# Editing a nanobody against a chagasin domain protein

The target is a proteinase inhibitor I42 chagasin domain-containing protein from Cytophagales, possibly just one domain of it.

Target sequence: MKTRLAIALIIITTWSCQQKPKLMGTTIKVGESITHELEGNPTTGYTWQYKAESPEIVKITEEIVSENKDGMVGTPSKFKYKIKGIKSGSTQILFTYQRSWEKDVAPAQTDTLTVNVE

Starting nanobody: QVQLVESGGGLVQPGGSLRLSCAASGSDFITLYSGWYRQAPGKQRELVAHINLAGETDYADSVKGRFTISRDNAKNTVYLQMNSLKPEDTAVYYCNEMTLTRIPGSDNSYTLYDSWGQGTQVTVSS

Predicted complex (target, then binder):
Amino acid sequence: MKTRLAIALIIITTWSCQQKPKLMGTTIKVGESITHELEGNPTTGYTWQYKAESPEIVKITEEIVSENKDGMVGTPSKFKYKIKGIKSGSTQILFTYQRSWEKDVAPAQTDTLTVNVE
Amino acid sequence: QVQLVESGGGLVQPGGSLRLSCAASGSDFITLYSGWYRQAPGKQRELVAHINLAGETDYADSVKGRFTISRDNAKNTVYLQMNSLKPEDTAVYYCNEMTLTRIPGSDNSYTLYDSWGQGTQVTVSS
């Protein structure tokens, strides 16, 4: 009889327990790009902020795509990040979901992506 | 690529009133929120008031009941009505807007911008 742990937490894996959390990151060549998508609703005042630990390794651009073709009002959106490898090395990219004017308030959500550039 | 221009600052006696304006210009943008900040000499810039897309407002405690933020969407202009002014309200006042600008040729893709004006001086002095 299998006890279901909260394995629905799918972000990390391990070799021993089918967990996604142990992913070593995504590897790309210099000049290649990957896309990372996050959900948000900027009409609430919340936006994703991002920072690479080693910003010389990647170039990051942001595009926000509304799920409503008629406009942004009250609409969930995808924050799409194109991450281009610039220089060989590894970096983590920290994403934080917060209101930009609330300086000493913990982010409502966080996400971390590891990128290895060869 | 939204440009913000503040106006309406000046010299006023304590107890007086001023109305600041912030006109936003650019093409094909949506303003997510607008805010007024101020910076007195030797101090950090602080939030005074903001208004979001839904019309919800918030104020610094030091200005509640005296200042009112409002927005005219037809003119892309946000206002700060400042009443019962005190010497401690003396500062450079800055307009800030977070905006989405539609990417040309797209139906529903946007670039996010955090825009600031150049500031307008408010001096409250007897």

Numbering is sequential along each chain, with no antibody scheme. The binder's CDR1 and CDR2 face target P42–G45, V73 and W101, while CDR3 runs along the target strand E62–V65 and on to S66. All structures and outcomes here come from computed models, with nothing measured. Each candidate edits the baseline, the best binder so far.

## 1. L100S/D107E/Y110N

In CDR3, L100 and Y110 rest on target M72, Y110 hydrogen-bonds backbone to backbone with target I64, and D107 grazes target K69. The short version: likely much worse binding.

The model cannot place this variant reliably. Trading hydrophobic side chains for small polar ones may be responsible, but no edit can be singled out.

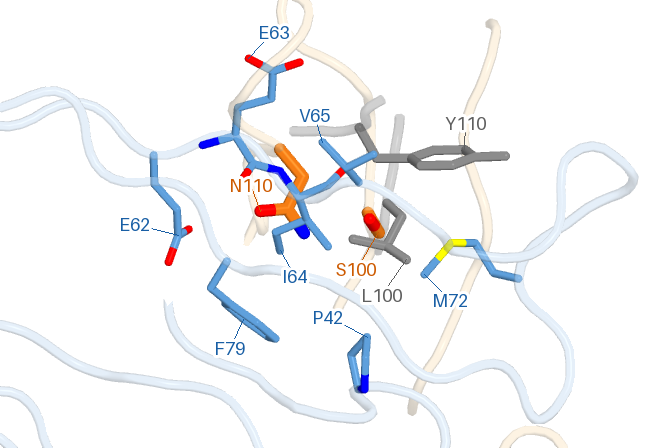
Y110N/L100S overlaid on the starting pose near target I64 and M72, with old side chains gray, new ones orange and target residues blue. Throughout, dashed lines are the polar contacts of just the one model drawn; a bond that most other predictions lack is treated as absent in the text.

## 2. M98G/I103L/Y110F

In CDR3, M98 brushes target S100, I103 lies against target E63, and Y110 meets target I64 and M72. This variant is predicted to bind about as tightly as the baseline, which stands.

G98 makes no lasting contact, L103 still meets target E63, and F110 keeps the backbone bond without touching target M72. The tyrosine hydroxyl looks dispensable.

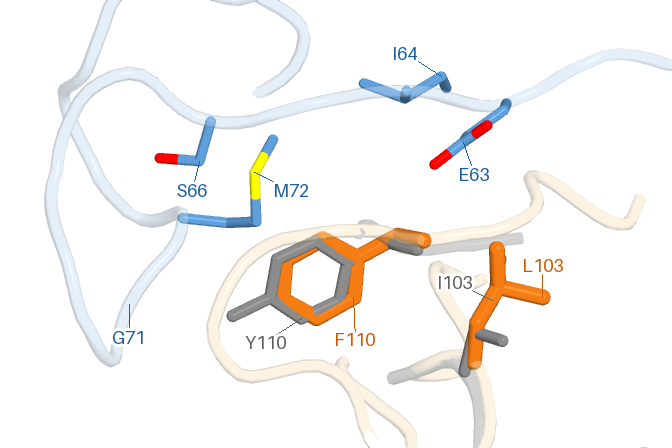
Y110F/I103L beside target E63, I64 and M72.

## 3. L112R

L112, in CDR3, sits against target T47 and I64. With arginine there, the binder's hold is expected to tighten, and this becomes the baseline.

R112 still lies on target I64, and adds a salt bridge to target E62 and hydrogen bonds to target T47 and the W48 backbone. Arginine probably suits this spot because its stem covers nonpolar surface while its charged tip reaches polar partners.

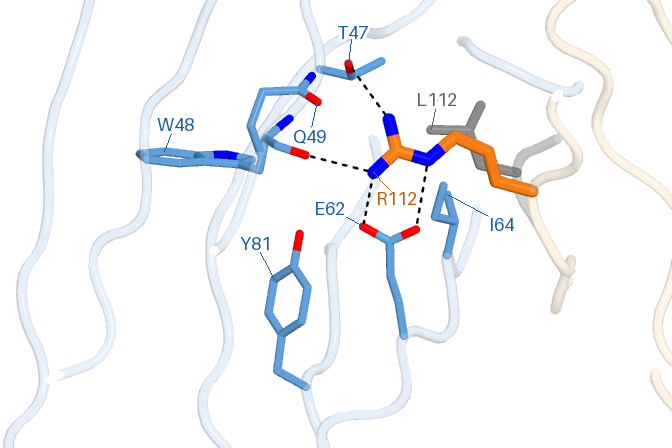
L112R among target T47, W48, E62 and I64.

## 4. L32T/Y33R/D58P

In CDR1, L32 touches target P42, while Y33 contacts target G45 and W101 and hydrogen-bonds to target S100. In CDR2, D58 sits near the like-charged target E102. The variant is thought to be far less able to bind, and is dropped.

T32 keeps its contact, but R33 retains only target W101, which P58 skims. Losing the aromatic ring may outweigh any relief of charge repulsion.

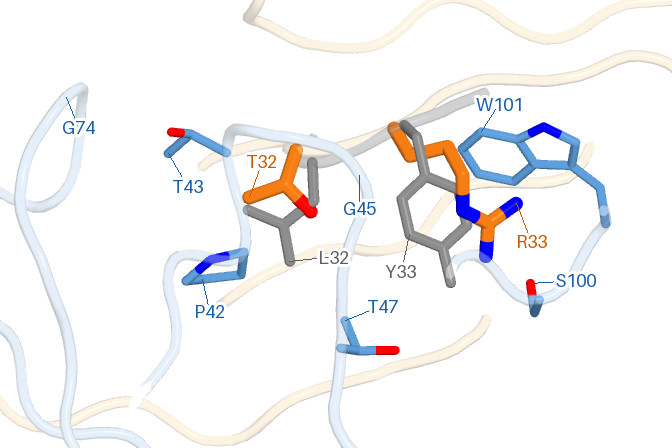
Y33R/L32T near target P42, G45, S100 and W101.

## 5. I30L/Y110T

I30, in CDR1, has no stable contact in this baseline, and Y110 pairs with the target I64 backbone. In brief: likely worse binding, so the baseline stays.

L30 reaches target M72 and T110 adds a hydrogen bond to the target I64 backbone. However, Y33 leaves target G45 and R112 leaves target I64, and these losses may offset the gains.

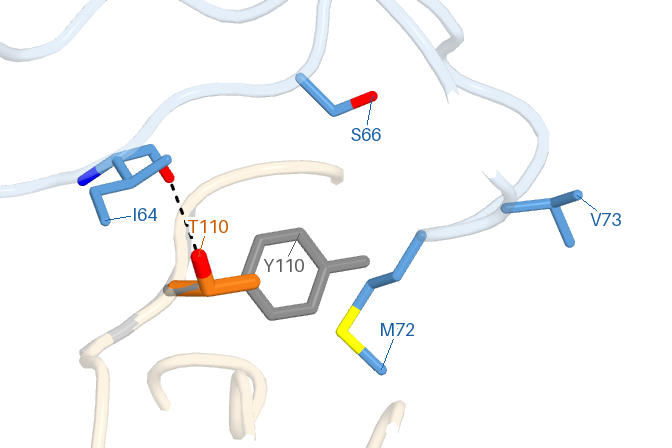
Y110T near target I64, S66 and M72.

## 6. T101K

T101, in CDR3, makes no sustained target contact. The variant is modelled as binding about as tightly as the baseline, and is not kept.

K101 finds no partner either, which probably explains the tolerance. R112 again slips off target I64, here without evident cost.

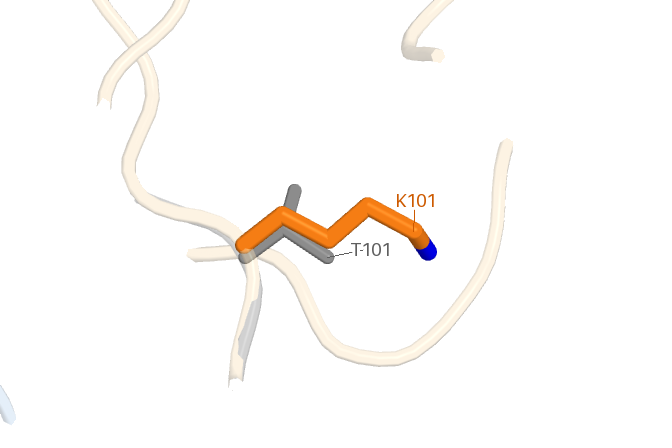
T101K, with no target residue close enough to draw.

## 7. N52F/N108G/Y110F

N52, in CDR2, touches target T44 and hydrogen-bonds to its backbone. N108 bonds to the target S66 backbone through both main chain and side chain, and Y110 pairs with target I64. Provided these edits are present, the predicted hold tightens, giving a new baseline.

F52 spreads across target T44, G45, R99 and W101, and binder L32 and A54 settle against target T43. G108 and F110 keep their backbone pairing. The ring's broad coverage is a plausible cause, though the edits are not separated.

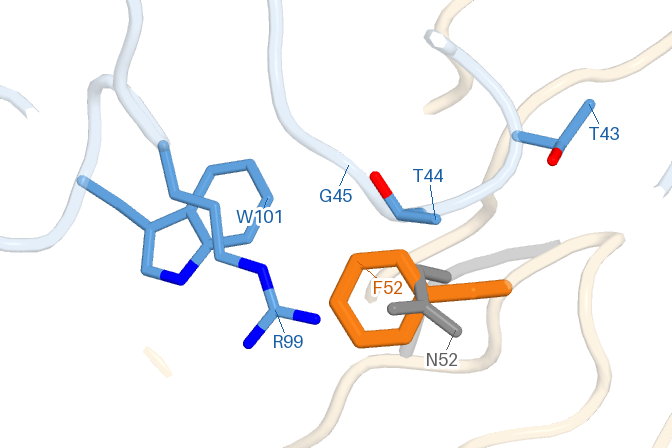
N52F against target T44, G45, R99 and W101.

## 8. F52N/R102Y/S109F

F52 covers target T44, G45, R99 and W101. In CDR3, R102 has no regular partner and S109 skims target E63–V65. The variant is expected to be much less able to bind, and is discarded.

F109 lies on target E63 and V65, and Y102 grazes target K69. N52 only brushes target T43 and T44, and binder L32 and A54 lose their packing on target T43. The vacated patch may explain the drop.

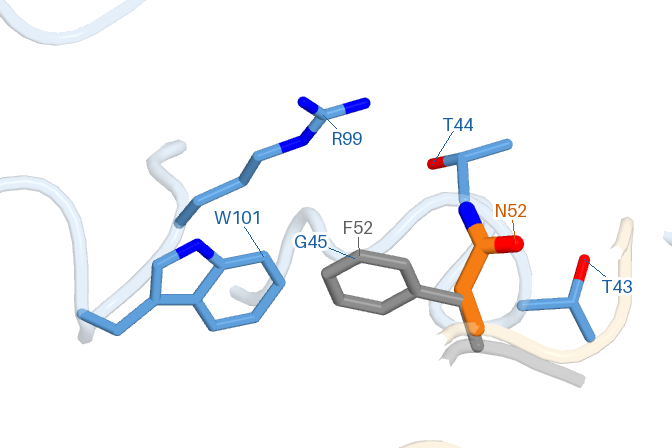
F52N facing target T43, T44, R99 and W101.

## 9. L32I/L53V

L32 contacts target P42 and T43, and L53, in CDR2, contacts target T43 and V73. The short version: likely worse binding, leaving the baseline unchanged.

Both replacements keep those partners, but F52 loses target R99 and A54 loses its backbone bond and packing with target T43. Branching closer to the backbone may nudge the loops out of place.

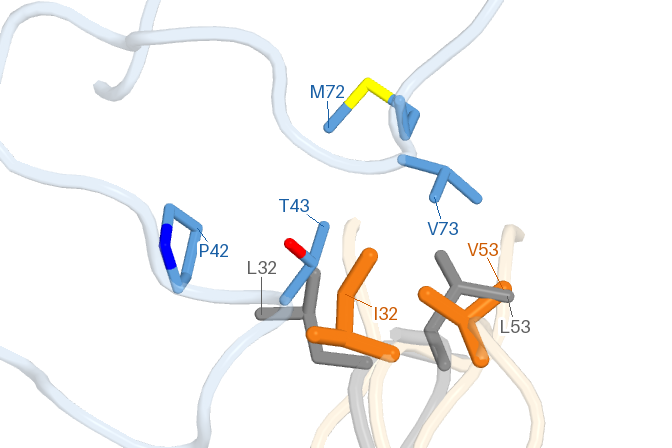
L32I/L53V beside target P42, T43 and V73.

## 10. T57L/G108N

T57, in CDR2, has no steady partner, and G108 pairs with the target S66 backbone. This variant is predicted to bind more tightly and takes over as baseline.

The restored N108 adds a side-chain hydrogen bond to the target S66 backbone and touches target K69, perhaps securing CDR3. L57 makes no lasting contact, though an indirect contribution remains possible.

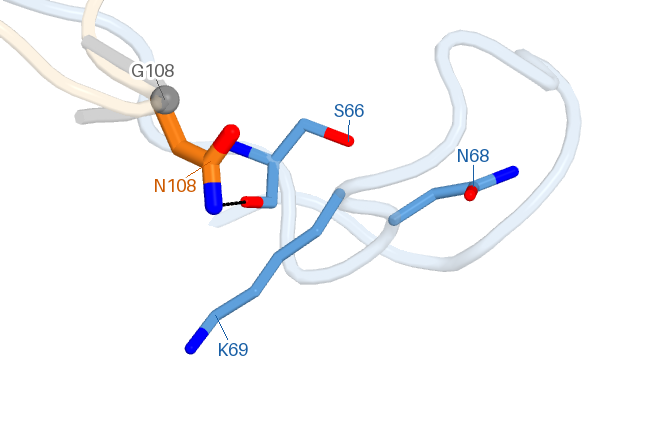
G108N near target S66, N68 and K69.

## 11. Y33D/F52W/F110Y

Y33 and F52 both lie on target G45 and W101, with F52 also covering target T44 and R99. F110 pairs with target I64. With these edits the hold is expected to loosen, so they are set aside.

W52 keeps the patch and bonds to the target T44 backbone, and Y110 adds packing on target S66 and M72. D33 loses target G45, while binder L32 and A54 lose packing on target T43. Either the acid or the bulkier ring could be responsible.

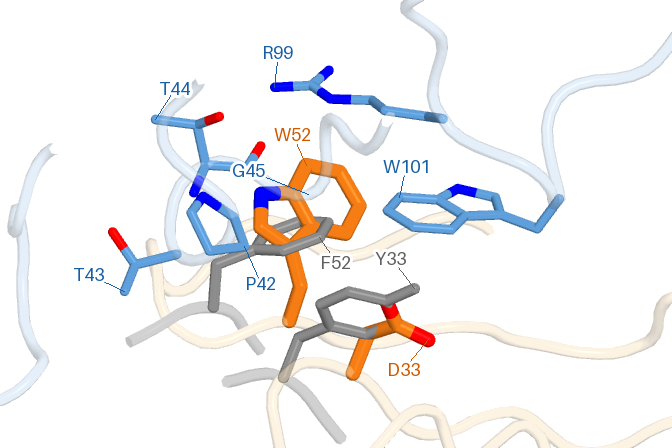
F52W/Y33D around target T44, G45, R99 and W101.

## 12. I103R/N108G/R112P

I103 touches target E63, N108 engages target S66 and K69, and R112 engages target T47, W48, E62 and I64. The variant is thought to be less able to bind, and is not adopted.

R103 gains a salt bridge to target E63, but G108 keeps only backbone pairing and P112 merely rests on target E62 and I64. The new ion pair apparently cannot replace the lost polar bonds.

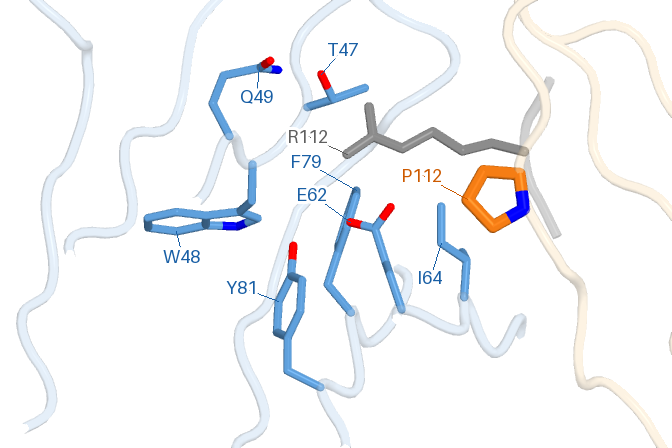
R112P among target T47, W48, E62 and I64.

## 13. L32W/F52D/R112Q

L32 touches target P42 and T43, F52 covers the patch beside target W101, and R112 forms a salt bridge with target E62. In short: likely far worse binding, and the baseline stands.

W32 swaps target T43 for I64. Q112 hydrogen-bonds to target T47 and E62 but carries no charge. D52 hardly reaches the target, and binder A54 and E56 lose their bonds to target T43 and R99, respectively. Several anchors seem to weaken together.

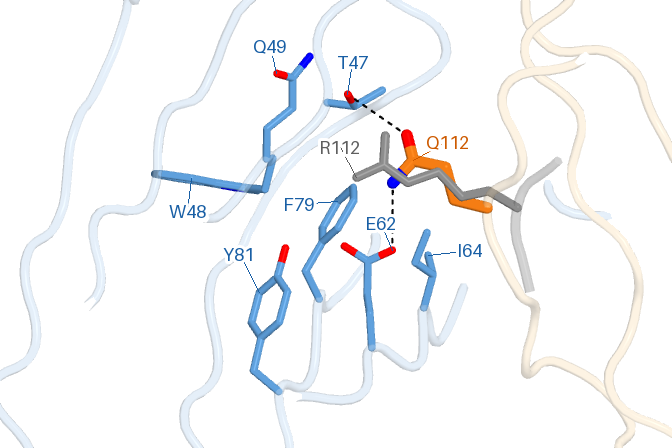
R112Q near target T47, E62 and I64.

## 14. F52P

F52 spans target T44, G45, R99 and W101. The proline variant is predicted to bind less tightly than the baseline, and is dropped.

P52 only skims target T43 and T44, and binder L32 and A54 lose packing on target T43. This lone edit supports a role for the aromatic ring, although proline may also distort CDR2.

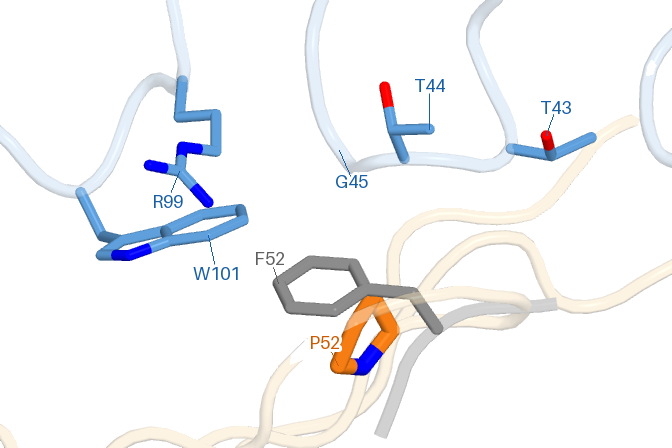
F52P facing target T44, G45, R99 and W101.

## 15. T101K

T101 has no stable contact in this baseline either. With lysine present, the predicted hold stays about the same, and the edit is not kept.

K101 remains unpartnered. N108 loses target K69, suggesting that this contact matters little.

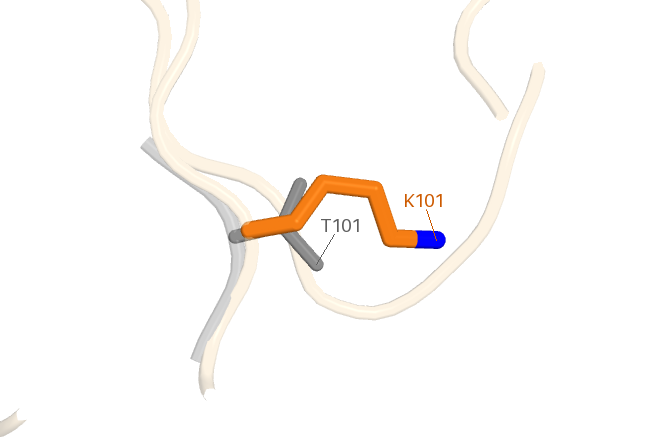
T101K, with no target residue within drawing range.

## 16. F52P/A54S/F110Y

F52 covers the patch beside target W101, A54 touches target T43 and T44 and pairs with the former's backbone, and F110 pairs with target I64. The variant is thought to be far less able to bind, and is discarded.

P52 grazes target T44 and G45, S54 trades packing for another hydrogen bond to target T43, and Y110 keeps its pairing. Binder E56 loses its salt bridge to target R99. The fall exceeds that of F52P alone, perhaps because CDR2 is further disturbed.

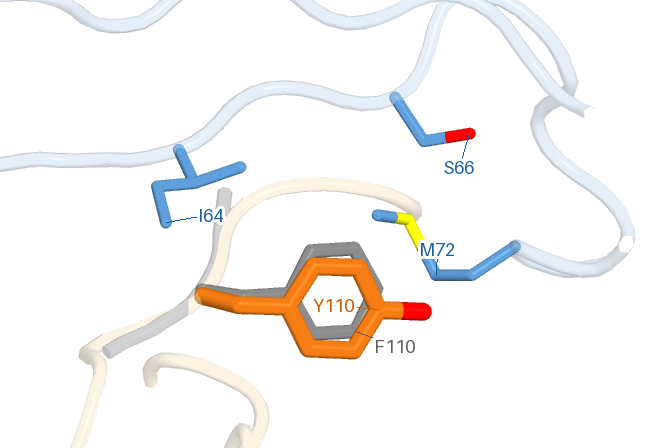
F110Y near target I64, S66 and M72.

## 17. D28T

D28, in CDR1, has no lasting target contact. The short version: likely no change in binding, so the baseline stays.

T28 also stays clear of the target, which probably explains the indifference.

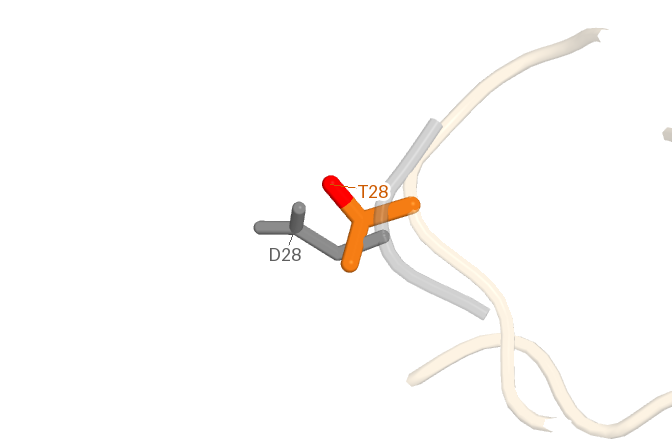
D28T, with no target residue near enough to show.

## 18. F52P/A54S/N108G

F52 and A54 together cover target T43–G45, R99 and W101, while N108 engages target S66 and K69. This variant is predicted to bind far less tightly, and is not adopted.

P52 touches only target T44, G108 keeps only backbone pairing, and binder E56 again loses target R99. S54 and L53 add hydrogen bonds to target T43, but these appear a poor exchange for the lost packing.

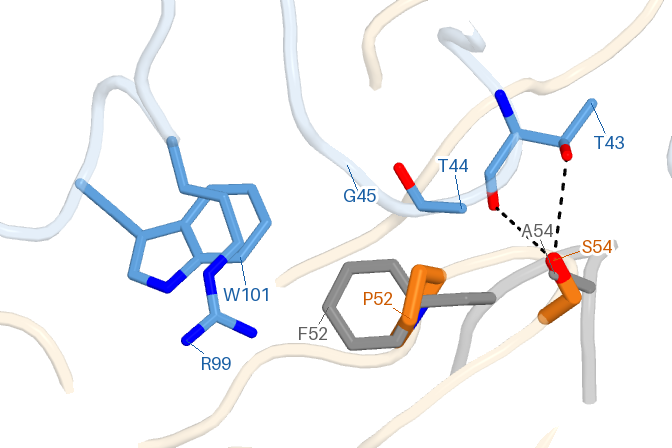
F52P/A54S near target T43, T44, R99 and W101.

## What the target wants

The best design is candidate 10, carrying N52F/T57L/Y110F/L112R. It is predicted to bind far better than the start, with a confidently modelled interface.

Final sequence: QVQLVESGGGLVQPGGSLRLSCAASGSDFITLYSGWYRQAPGKQRELVAHIFLAGELDYADSVKGRFTISRDNAKNTVYLQMNSLKPEDTAVYYCNEMTLTRIPGSDNSFTRYDSWGQGTQVTVSS

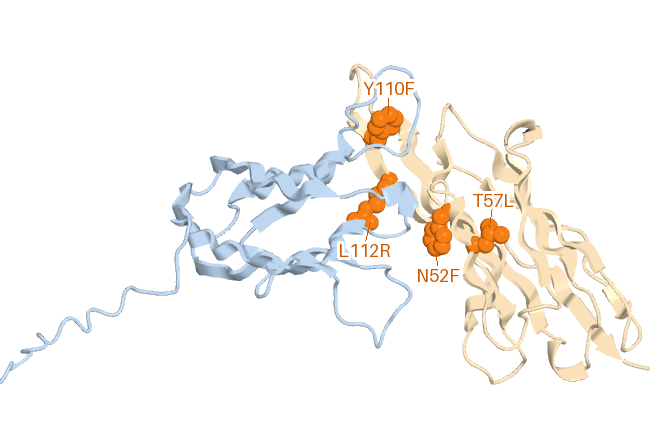
The final complex, with the target pale blue, the binder pale orange and the changed side chains as orange spheres.

The predictions favor phenylalanine at binder position 52, covering target T44, G45, R99 and W101, with binder Y33 alongside. Binder L32, L53 and A54 fit around target T43, and binder E56 pairs with target R99.

In CDR3, they favor arginine at 112, reaching target T47, W48 and E62. Binder positions 108 and 110 pair with the backbone of target S66 and I64. Asparagine appears to suit 108, and either phenylalanine or tyrosine suits 110. Binder positions 28 and 101 tolerate the edits tried.

The predictions disfavor proline at 52. They also disfavor small polar residues at 52 or 110, charges at 33, branching near the backbone at 32 and 53, and replacing R112, though these appear only in combined edits. Extra hydrogen bonds do not rescue variants that give up the packing around target T43 and W101.